Scientist: The target is an acyl-CoA thioesterase from Dasania.

Target sequence: MNANSDLDDQAPTPNGDLMLQTVAMPADTNPAGDIFAGWLVSQMDIAGAIKAVNVTHTRVVTVAIDSMHFLTSVRIGSVVSCYAEVVEVGRTSVRVKMEVWIDYHNSPEPIKVTECEIVYVSVNPQGQTVPIEQ

Starting binder sequence: DAAYEAFLRFAGNIKQSFEVFKELGIPITDERYEINADAIRDYAKMALPEDQEKFEKAAEEFIEELEEIKNQ

Backbone model:
Amino acid sequence: MNANSDLDDQAPTPNGDLMLQTVAMPADTNPAGDIFAGWLVSQMDIAGAIKAVNVTHTRVVTVAIDSMHFLTSVRIGSVVSCYAEVVEVGRTSVRVKMEVWIDYHNSPEPIKVTECEIVYVSVNPQGQTVPIEQ
Amino acid sequence: DAAYEAFLRFAGNIKQSFEVFKELGIPITDERYEINADAIRDYAKMALPEDQEKFEKAAEEFIEELEEIKNQ
């Protein structure tokens, strides 16, 4: 039993680097005020692409979104944080683990709401696949 | 073009988020500002070479607006 586990550094914490931190807006909701999943996907894809370009130093294109899980709904006014971690670099591809966490402005404890892995492929300006230089 | 309009929506979303943070009393910390400013810059860097100057100019304008909101 760890007596220090009651401190804030013992709570579950996000994996990866914080890439984006915004608020969920009314225009992206269903009539009940829940954020459409498509909006969350777009945030993850943008954040993931930025992370991938830091590795490839090229244009990238999204080729797969794997293992997507929506663990809870996101309400209007939630502070949404997107985290990204490179988990594999292939010859032409980068696999990025994405996590999305929320805070409600009245709640200090963040909650993970989404995770997935996104695969990006390195391309030249003409859109042709090119090797990632290491 | 469609890529530029997507950028404007993305950066505009971040700006609107800052306005909402202020309205709700959620702190705009240096870290929150830096993360989002970097996201705007990095998105702009993904533009095709012929469009880079246009995207970068727009990115800097959004970042100036974020800084103004943060300092209000």
């Amino acid at each position: 039993m760890n007596a220090n586990s009651d401190l804030d550094d013992q709570a579950p914490t996000p994996n990866g680097d914080l890439m984006l931190q915004t608020v969920a807006m009314p225009a992206d909701t269903n009539p009940a005020g829940d954020i459409f999943a498509g909006w969350l996907v777009s945030q993850m894809d943008i954040a993931g692409a930025i992370k991938a370009v830091n590795v490839t130093h090229t244009r990238v294109v999204t080729v797969a979104i794997d293992s997507m899980h929506f663990l809870t709904s996101v309400r209007i006014g939630s502070v949404v944080s997107c985290y990204a971690e490179v988990v594999e670099v292939g010859r032409t591809s980068v696999r990025v683990k994405m996590e999305v966490w929320i805070d409600y402005h009245n709640s200090p404890e963040p909650i993970k709401v989404t995770e997935c892995e996104i695969v990006y492929v390195s391309v030249n300006p003409q859109g042709q696949t090119v090797p990632i230089e290491q | 073009d469609a890529a530029y309009e997507a950028f404007l929506r993305f950066a505009g979303n971040i700006k609107q988020s800052f306005e909402v943070f202020k309205e709700l009393g959620i702190p705009i910390t240096d870290e929150r500002y830096e993360i989002n400013a970097d996201a705007i810059r990095d998105y702009a860097k993904m533009a095709l070479p012929e469009d880079q100057e246009k995207f970068e100019k727009a990115a800097e304008e959004f970042i100036e607006e974020l800084e103004e909101i943060k300092n209000q």

Colleague: Every structure and every effect on binding here comes from computation, not from experiment.

Scientist: If we put leucine in place of the binder's Phe21, do we lose affinity?

Colleague: Yes, predicted affinity falls sharply. Phe21, on the first helix, rests against the target's Thr22, Val23 and Val79. With leucine, no reliable binding arrangement emerges, perhaps because it cannot cover that patch as a broad ring does.

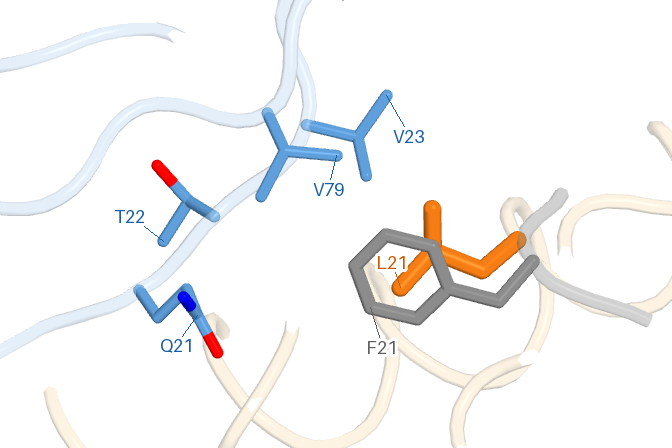
Leucine in place of Phe21 near Thr22, Val23 and Val79, with the old side chain gray, the new one orange and target residues blue. The close-ups each come from a single predicted structure, whose polar contacts are dashed; only those that persist from model to model count as bonds in the text.

Scientist: Assume isoleucine in place of Ser17 and alanine in place of Tyr43. Is binding predicted to drop?

Colleague: Yes, steeply. In the parent, our best design so far, Ser17 on the first helix hydrogen-bonds to the backbone of the target's Val23, while Tyr43 on the second touches its Ile46. This candidate gives up both hydroxyl and ring, and has no dependable placement. Either loss could matter.

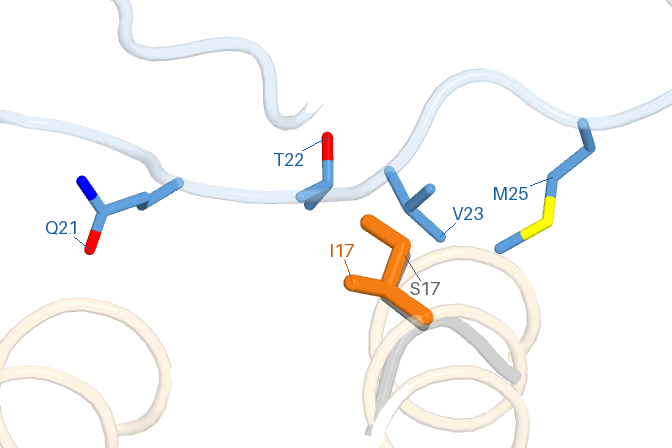
Isoleucine in place of Ser17, overlaid on the parent's pose near target Thr22, Val23 and Met25.

Scientist: Does asparagine in place of Phe10 weaken or strengthen the association?

Colleague: It weakens it greatly in the prediction. Phe10, on the first helix, lies against the target's Leu20 and Ile46. A small polar amide probably suits those greasy side chains poorly, and the binder's position becomes uncertain.

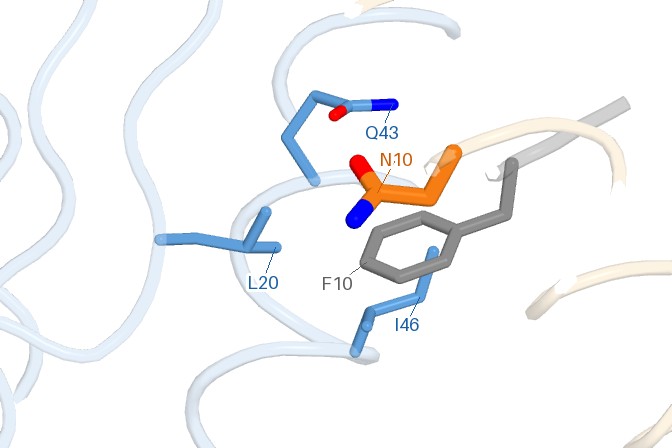
Asparagine in place of Phe10, near target Leu20, Gln43 and Ile46.

Scientist: How's binding affected by leucine in place of Phe21 together with alanine in place of Tyr43?

Colleague: Very negatively, as modelled. The rings that meet the target's Val79 and Ile46 are both gone, and no clear pose remains. The leucine is very costly alone, so this says little about the alanine.

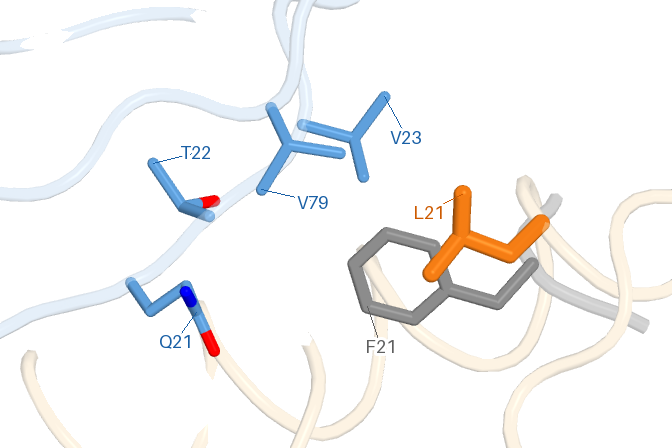
Leucine in place of Phe21, near target Thr22, Val23 and Val79.

Scientist: How does methionine in place of Arg32 alter the way the binder recognises the target?

Colleague: Predicted recognition is about unchanged, and the parent stays. Arg32, on the second helix, hydrogen-bonds to the target's Gln21, which methionine only grazes. The binder's Phe21 and Asn36 also lose packing against target Thr22 and Gln21, respectively. The arginine's bond seems dispensable.

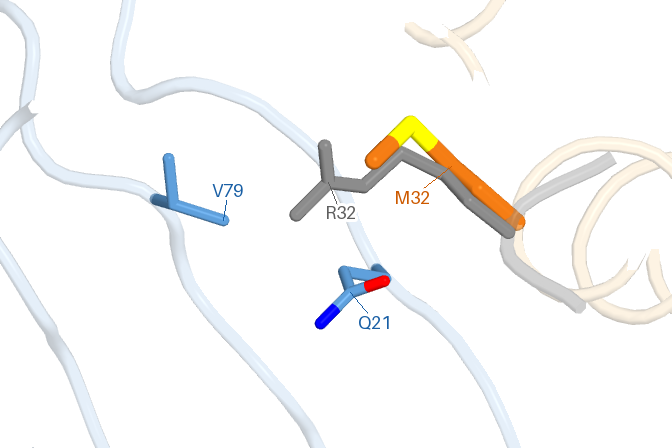
Methionine in place of Arg32, near target Gln21 and Val79.

Scientist: With isoleucine in place of Ser17 and histidine in place of Asn36, do we lose affinity?

Colleague: Yes, a great deal, by prediction. Ser17 and the second helix's Asn36 hydrogen-bond to the target's backbone at Val23 and Gln21. Such bonds need precise geometry, which larger residues may disrupt. The candidate has no trustworthy pose, and the two effects can't be separated.

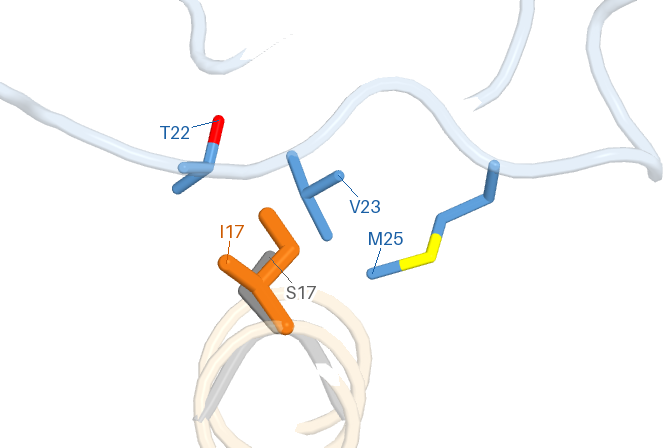
Isoleucine in place of Ser17, overlaid on the parent's pose beside target Thr22, Val23 and Met25.

Scientist: Suppose we introduce leucine in place of Gln16 and tyrosine in place of Arg32. Is binding expected to drop?

Colleague: Yes, it's expected to drop heavily. Gln16, on the first helix, leans on the target's Met25, and Arg32 bonds to its Gln21. The new pose is unclear. Since methionine is tolerated at 32, losing the arginine's bond is unlikely to be the whole explanation.

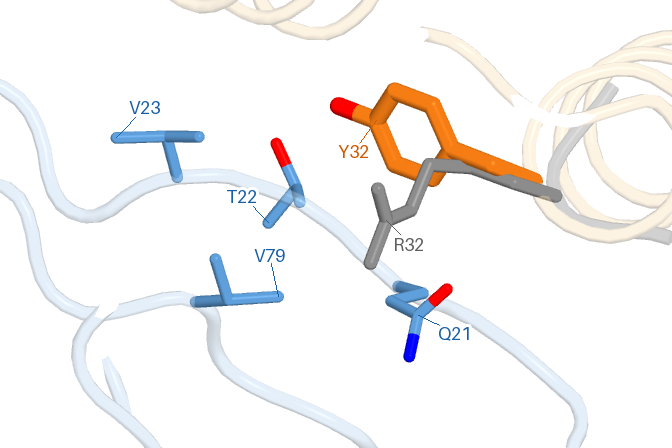
Tyrosine in place of Arg32, near target Gln21, Thr22, Val23 and Val79.

Scientist: Do leucine in place of Phe21 and histidine in place of Leu24 weaken or strengthen the association?

Colleague: They weaken it in the model, though less than that leucine alone. Leu24, on the first helix, has no lasting target contact, so the missing ring is the likelier cause. With the pose uncertain, contacts can't explain the milder loss.

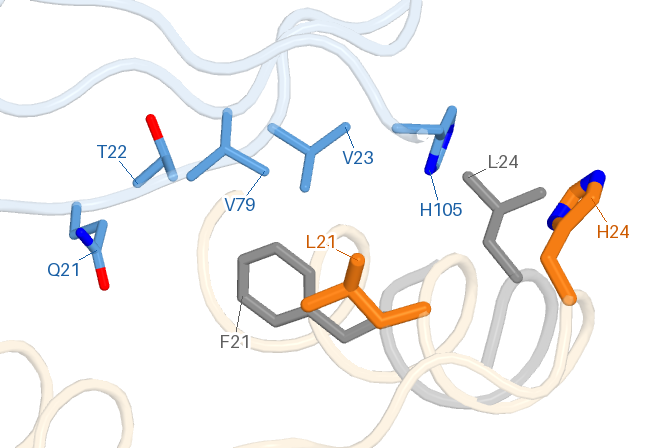
Leucine in place of Phe21 and histidine in place of Leu24, near target Val23, Val79 and His105.

Scientist: How's binding affected by valine in place of both Phe10 and Ile14?

Colleague: The predicted effect is strongly negative. Both first-helix residues cover the target's Leu20, and Phe10 also reaches its Ile46. Valines remain hydrophobic but may be too short, and the binder finds no definite position.

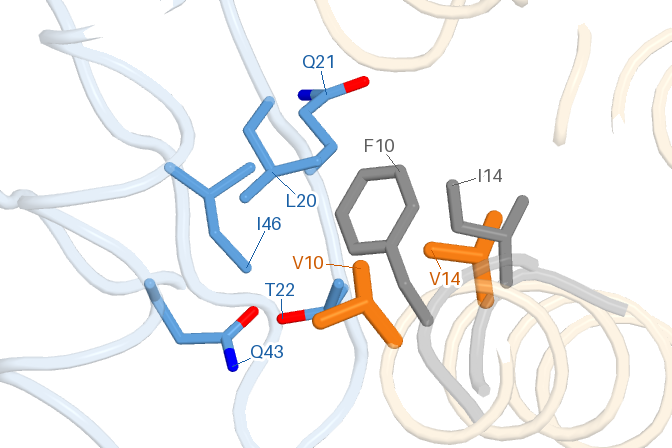
Valines in place of Phe10 and Ile14, near target Leu20 and Ile46.

Scientist: How does phenylalanine in place of both Gln16 and Ser17 alter recognition?

Colleague: Computed recognition worsens greatly. The parent's residues sit against the target's Thr22, Val23 and Met25. Two rings could crowd that stretch, and phenylalanine lacks serine's hydrogen-bonding hydroxyl, but no convincing pose is available to confirm this.

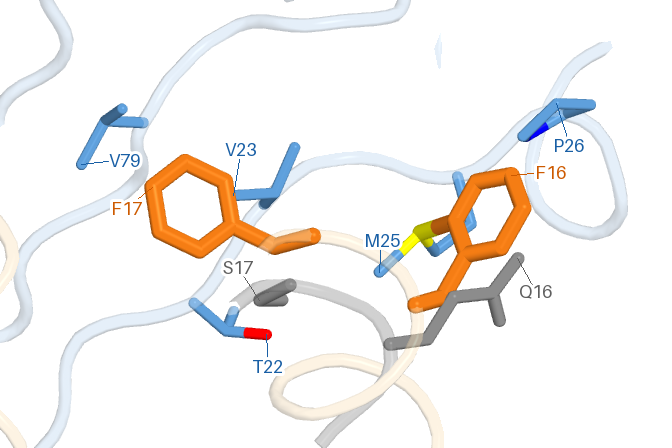
Phenylalanines in place of Gln16 and Ser17, near target Thr22, Val23 and Met25.

Scientist: If we put glutamine in place of Asn13 and tryptophan in place of Asn36, do we lose affinity?

Colleague: Yes, predicted affinity plunges. Asn13, on the first helix, only brushes the target's Met25, Asp28 and Trp39, whereas Asn36 bonds to its backbone. The bulky tryptophan is a plausible cause, though it isn't isolated and the pose is unresolved.

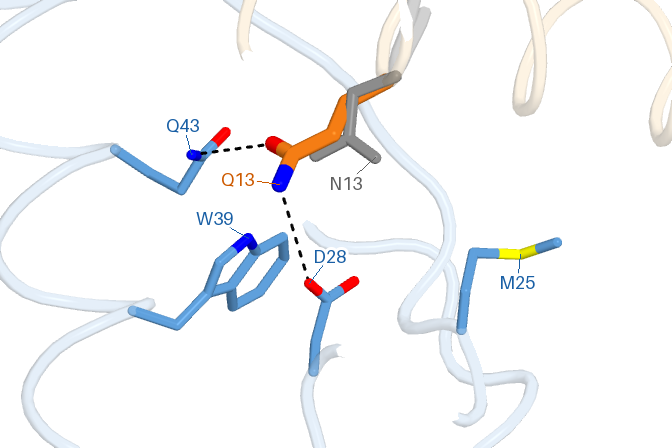
Glutamine in place of Asn13, near target Met25, Asp28, Trp39 and Gln43.

Scientist: Assume isoleucine in place of Phe10. Is binding predicted to drop?

Colleague: Yes, though less than with asparagine, and the pose is again uncertain. Hydrophobic character probably helps against the target's Leu20 and Ile46, but a branched chain seems an incomplete substitute for the ring.

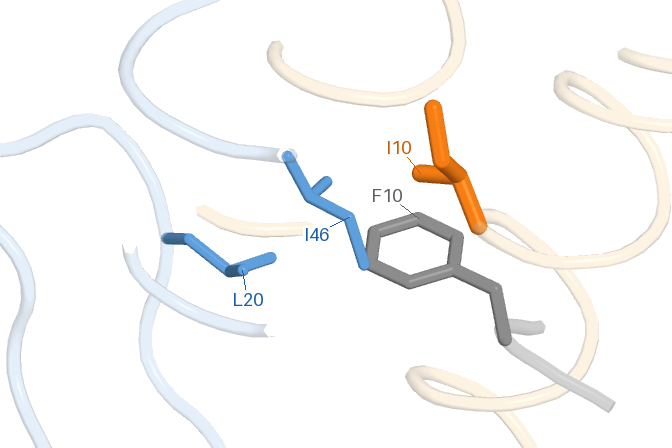
Isoleucine in place of Phe10, near target Leu20 and Ile46.

Scientist: Do tryptophan in place of Phe10 and leucine in place of Tyr43 weaken or strengthen the association?

Colleague: They're predicted to weaken it severely, leaving no credible pose. Both original rings touch the target's Ile46. Enlarging one and removing the other may spoil their fit, and we can't say which matters more.

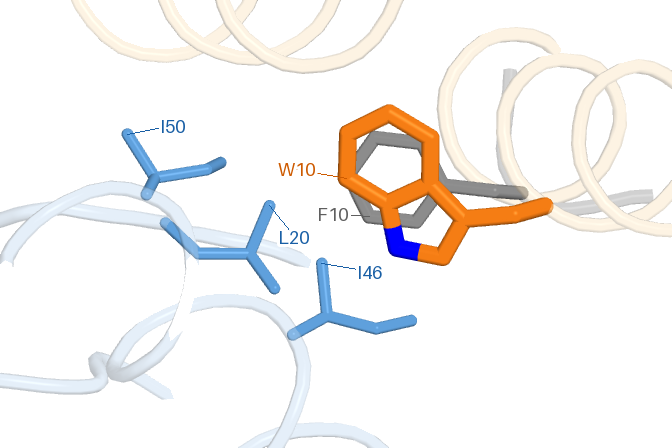
Tryptophan in place of Phe10, near target Leu20, Ile46 and Ile50.

Scientist: How's binding affected by glutamine in place of Arg32?

Colleague: Negatively, in the prediction. Yet glutamine keeps a hydrogen bond to the target's Gln21 and packs against it, while the binder's Met46 gains contact with target Ile50. Phe21 and Asn36 lose the same packing as with methionine, so the contacts don't explain the decline.

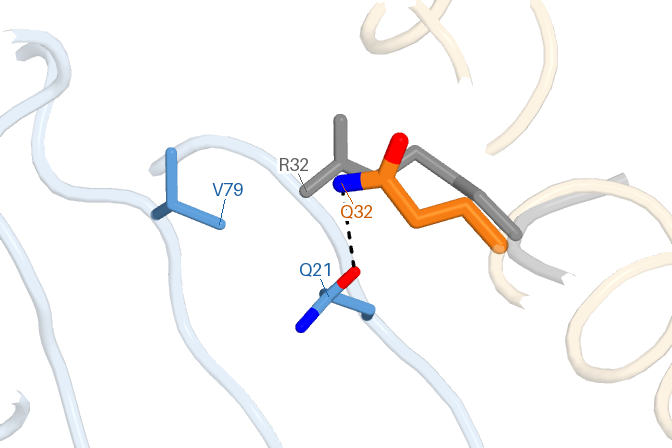
Glutamine in place of Arg32, near target Gln21 and Val79.

Scientist: How does glutamate in place of Ala3 alter recognition?

Colleague: Predicted recognition improves, and this candidate becomes the parent. Ala3, early in the first helix, has no consistent target contact. Glutamate just reaches Arg59 on a target loop, so attraction between opposite charges may help, although the contact is light.

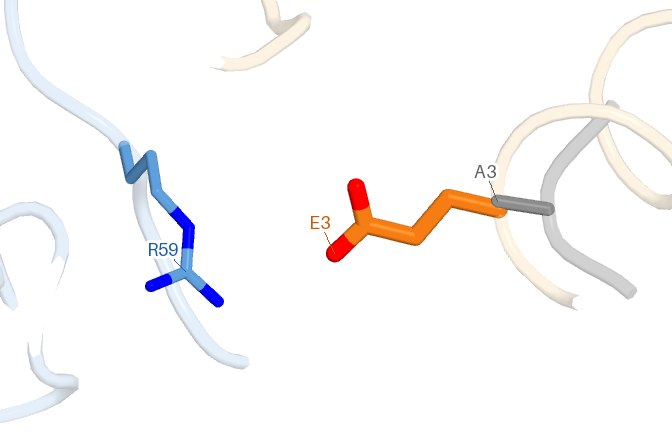
Glutamate in place of Ala3, near target Arg59.

Scientist: If we now put asparagine in place of Tyr43, do we lose affinity?

Colleague: Yes, the predicted loss is large, and the binder has no settled position. Tyr43 changes alone here, suggesting that its ring gives the target's Ile46 cover that a short polar side chain cannot.

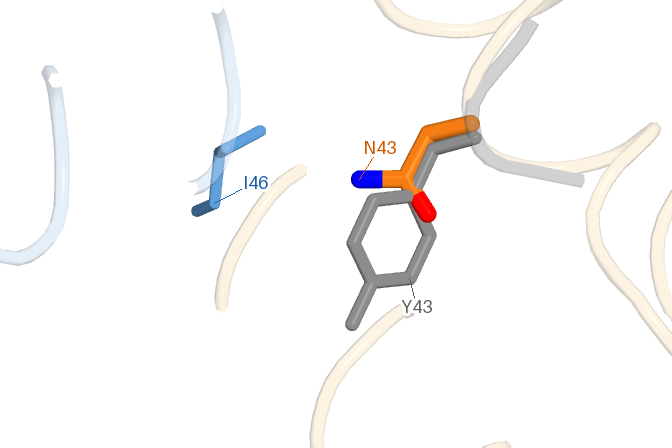
Asparagine in place of Tyr43, near target Ile46.

Scientist: Assume phenylalanine in place of Asn36. Is binding expected to drop?

Colleague: Yes, it's expected to fall a long way. The ring cannot reproduce asparagine's hydrogen bond to the backbone of the target's Gln21, and no reliable pose results. Histidine and tryptophan here also belong to much poorer candidates, consistent with a site suited to a compact polar group.

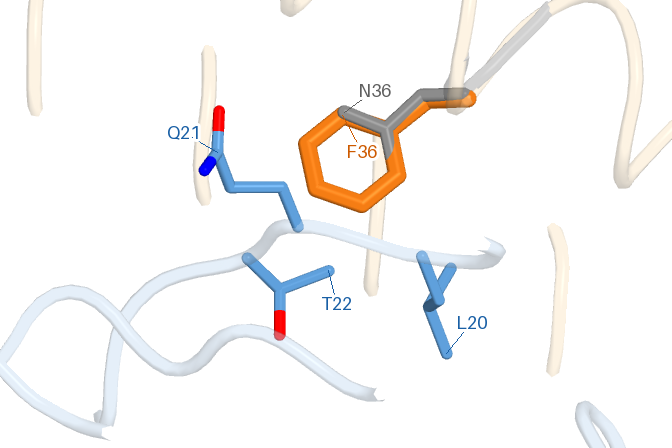
Phenylalanine in place of Asn36, overlaid on the parent's pose near target Leu20, Gln21 and Thr22.

Scientist: Do methionine in place of Arg32 and valine in place of Ile35 weaken or strengthen the association?

Colleague: They strengthen it, as modelled, and both carry forward. Methionine trades the hydrogen bond to the target's Gln21 for packing against it. Valine, one helical turn along, keeps isoleucine's contacts with the target strand at Leu18, Met19 and Leu20, and the binder's Glu31 gains contact with Leu18. The smaller residue may let the helix settle better. Methionine alone is neutral in the earlier parent, but valine is never tried alone, so credit stays with the pair.

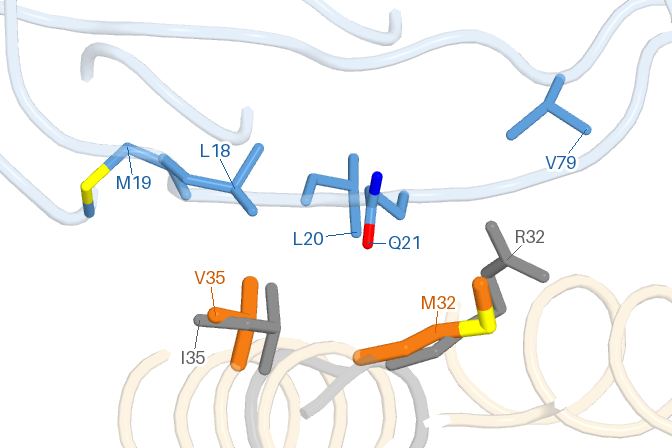
Methionine in place of Arg32 and valine in place of Ile35, near target Leu18, Met19, Leu20 and Gln21.

Scientist: How's binding affected by phenylalanine in place of Ala39 and glutamine in place of Asp42?

Colleague: Positively, by prediction, and both are kept. On the second helix, Ala39 hardly reaches the target, whereas phenylalanine nestles among its Met19, Leu20, Ile46, Ala47 and Ile50, apparently filling spare hydrophobic space. Glutamine retains aspartate's contact with target Ile50 and adds a hydrogen bond to Asn54. Either could drive the gain.

Elsewhere, the binder's Phe10 and Met46 gain packing with target Gln43 and Ile50, respectively, while its Ser17, Glu31 and Leu48 lose packing with Val23, Leu18 and Pro125.

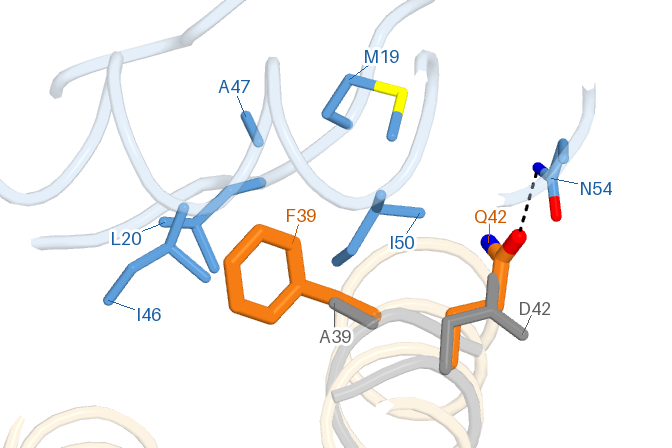
Phenylalanine in place of Ala39 and glutamine in place of Asp42, near target Met19, Leu20, Ile46, Ala47, Ile50 and Asn54.

Scientist: Which design is best overall?

Colleague: That last candidate, carrying Glu3, Met32, Val35, Phe39 and Gln42. It has a confidently modelled interface and is predicted to bind far better than the starting design.

Final binder sequence: DAEYEAFLRFAGNIKQSFEVFKELGIPITDEMYEVNADFIRQYAKMALPEDQEKFEKAAEEFIEELEEIKNQ

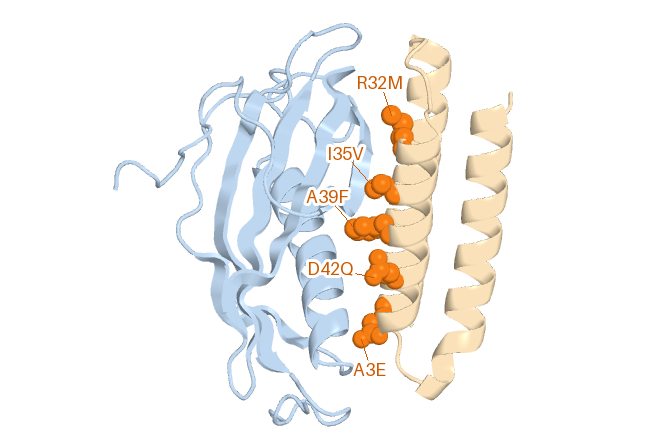
The final complex, with the target pale blue, the binder pale orange and side chains that differ from the start as orange spheres.

Scientist: What does this target want from a binder?

Colleague: The predictions favor hydrophobic cover for its strand from Leu18 to Val23 and the nearby helix bearing Ile46 and Ile50. On the binder, that means keeping the rings of Phe10, Phe21 and Tyr43, with Ile14 alongside. Met32 with Val35, and Phe39 with Gln42, are favored as pairs.

They also favor compact polar residues facing the target's backbone, Ser17 and Asn36, though Ser17 is only ever replaced alongside another residue. At the edge, Glu3 forms a salt bridge with the target's Arg59 in the final model.

They argue against smaller or polar substitutes for the three original rings, bulky groups at the two backbone-bonding positions, and glutamine at 32. Added bulk looks most useful where there is unfilled hydrophobic space, as at position 39.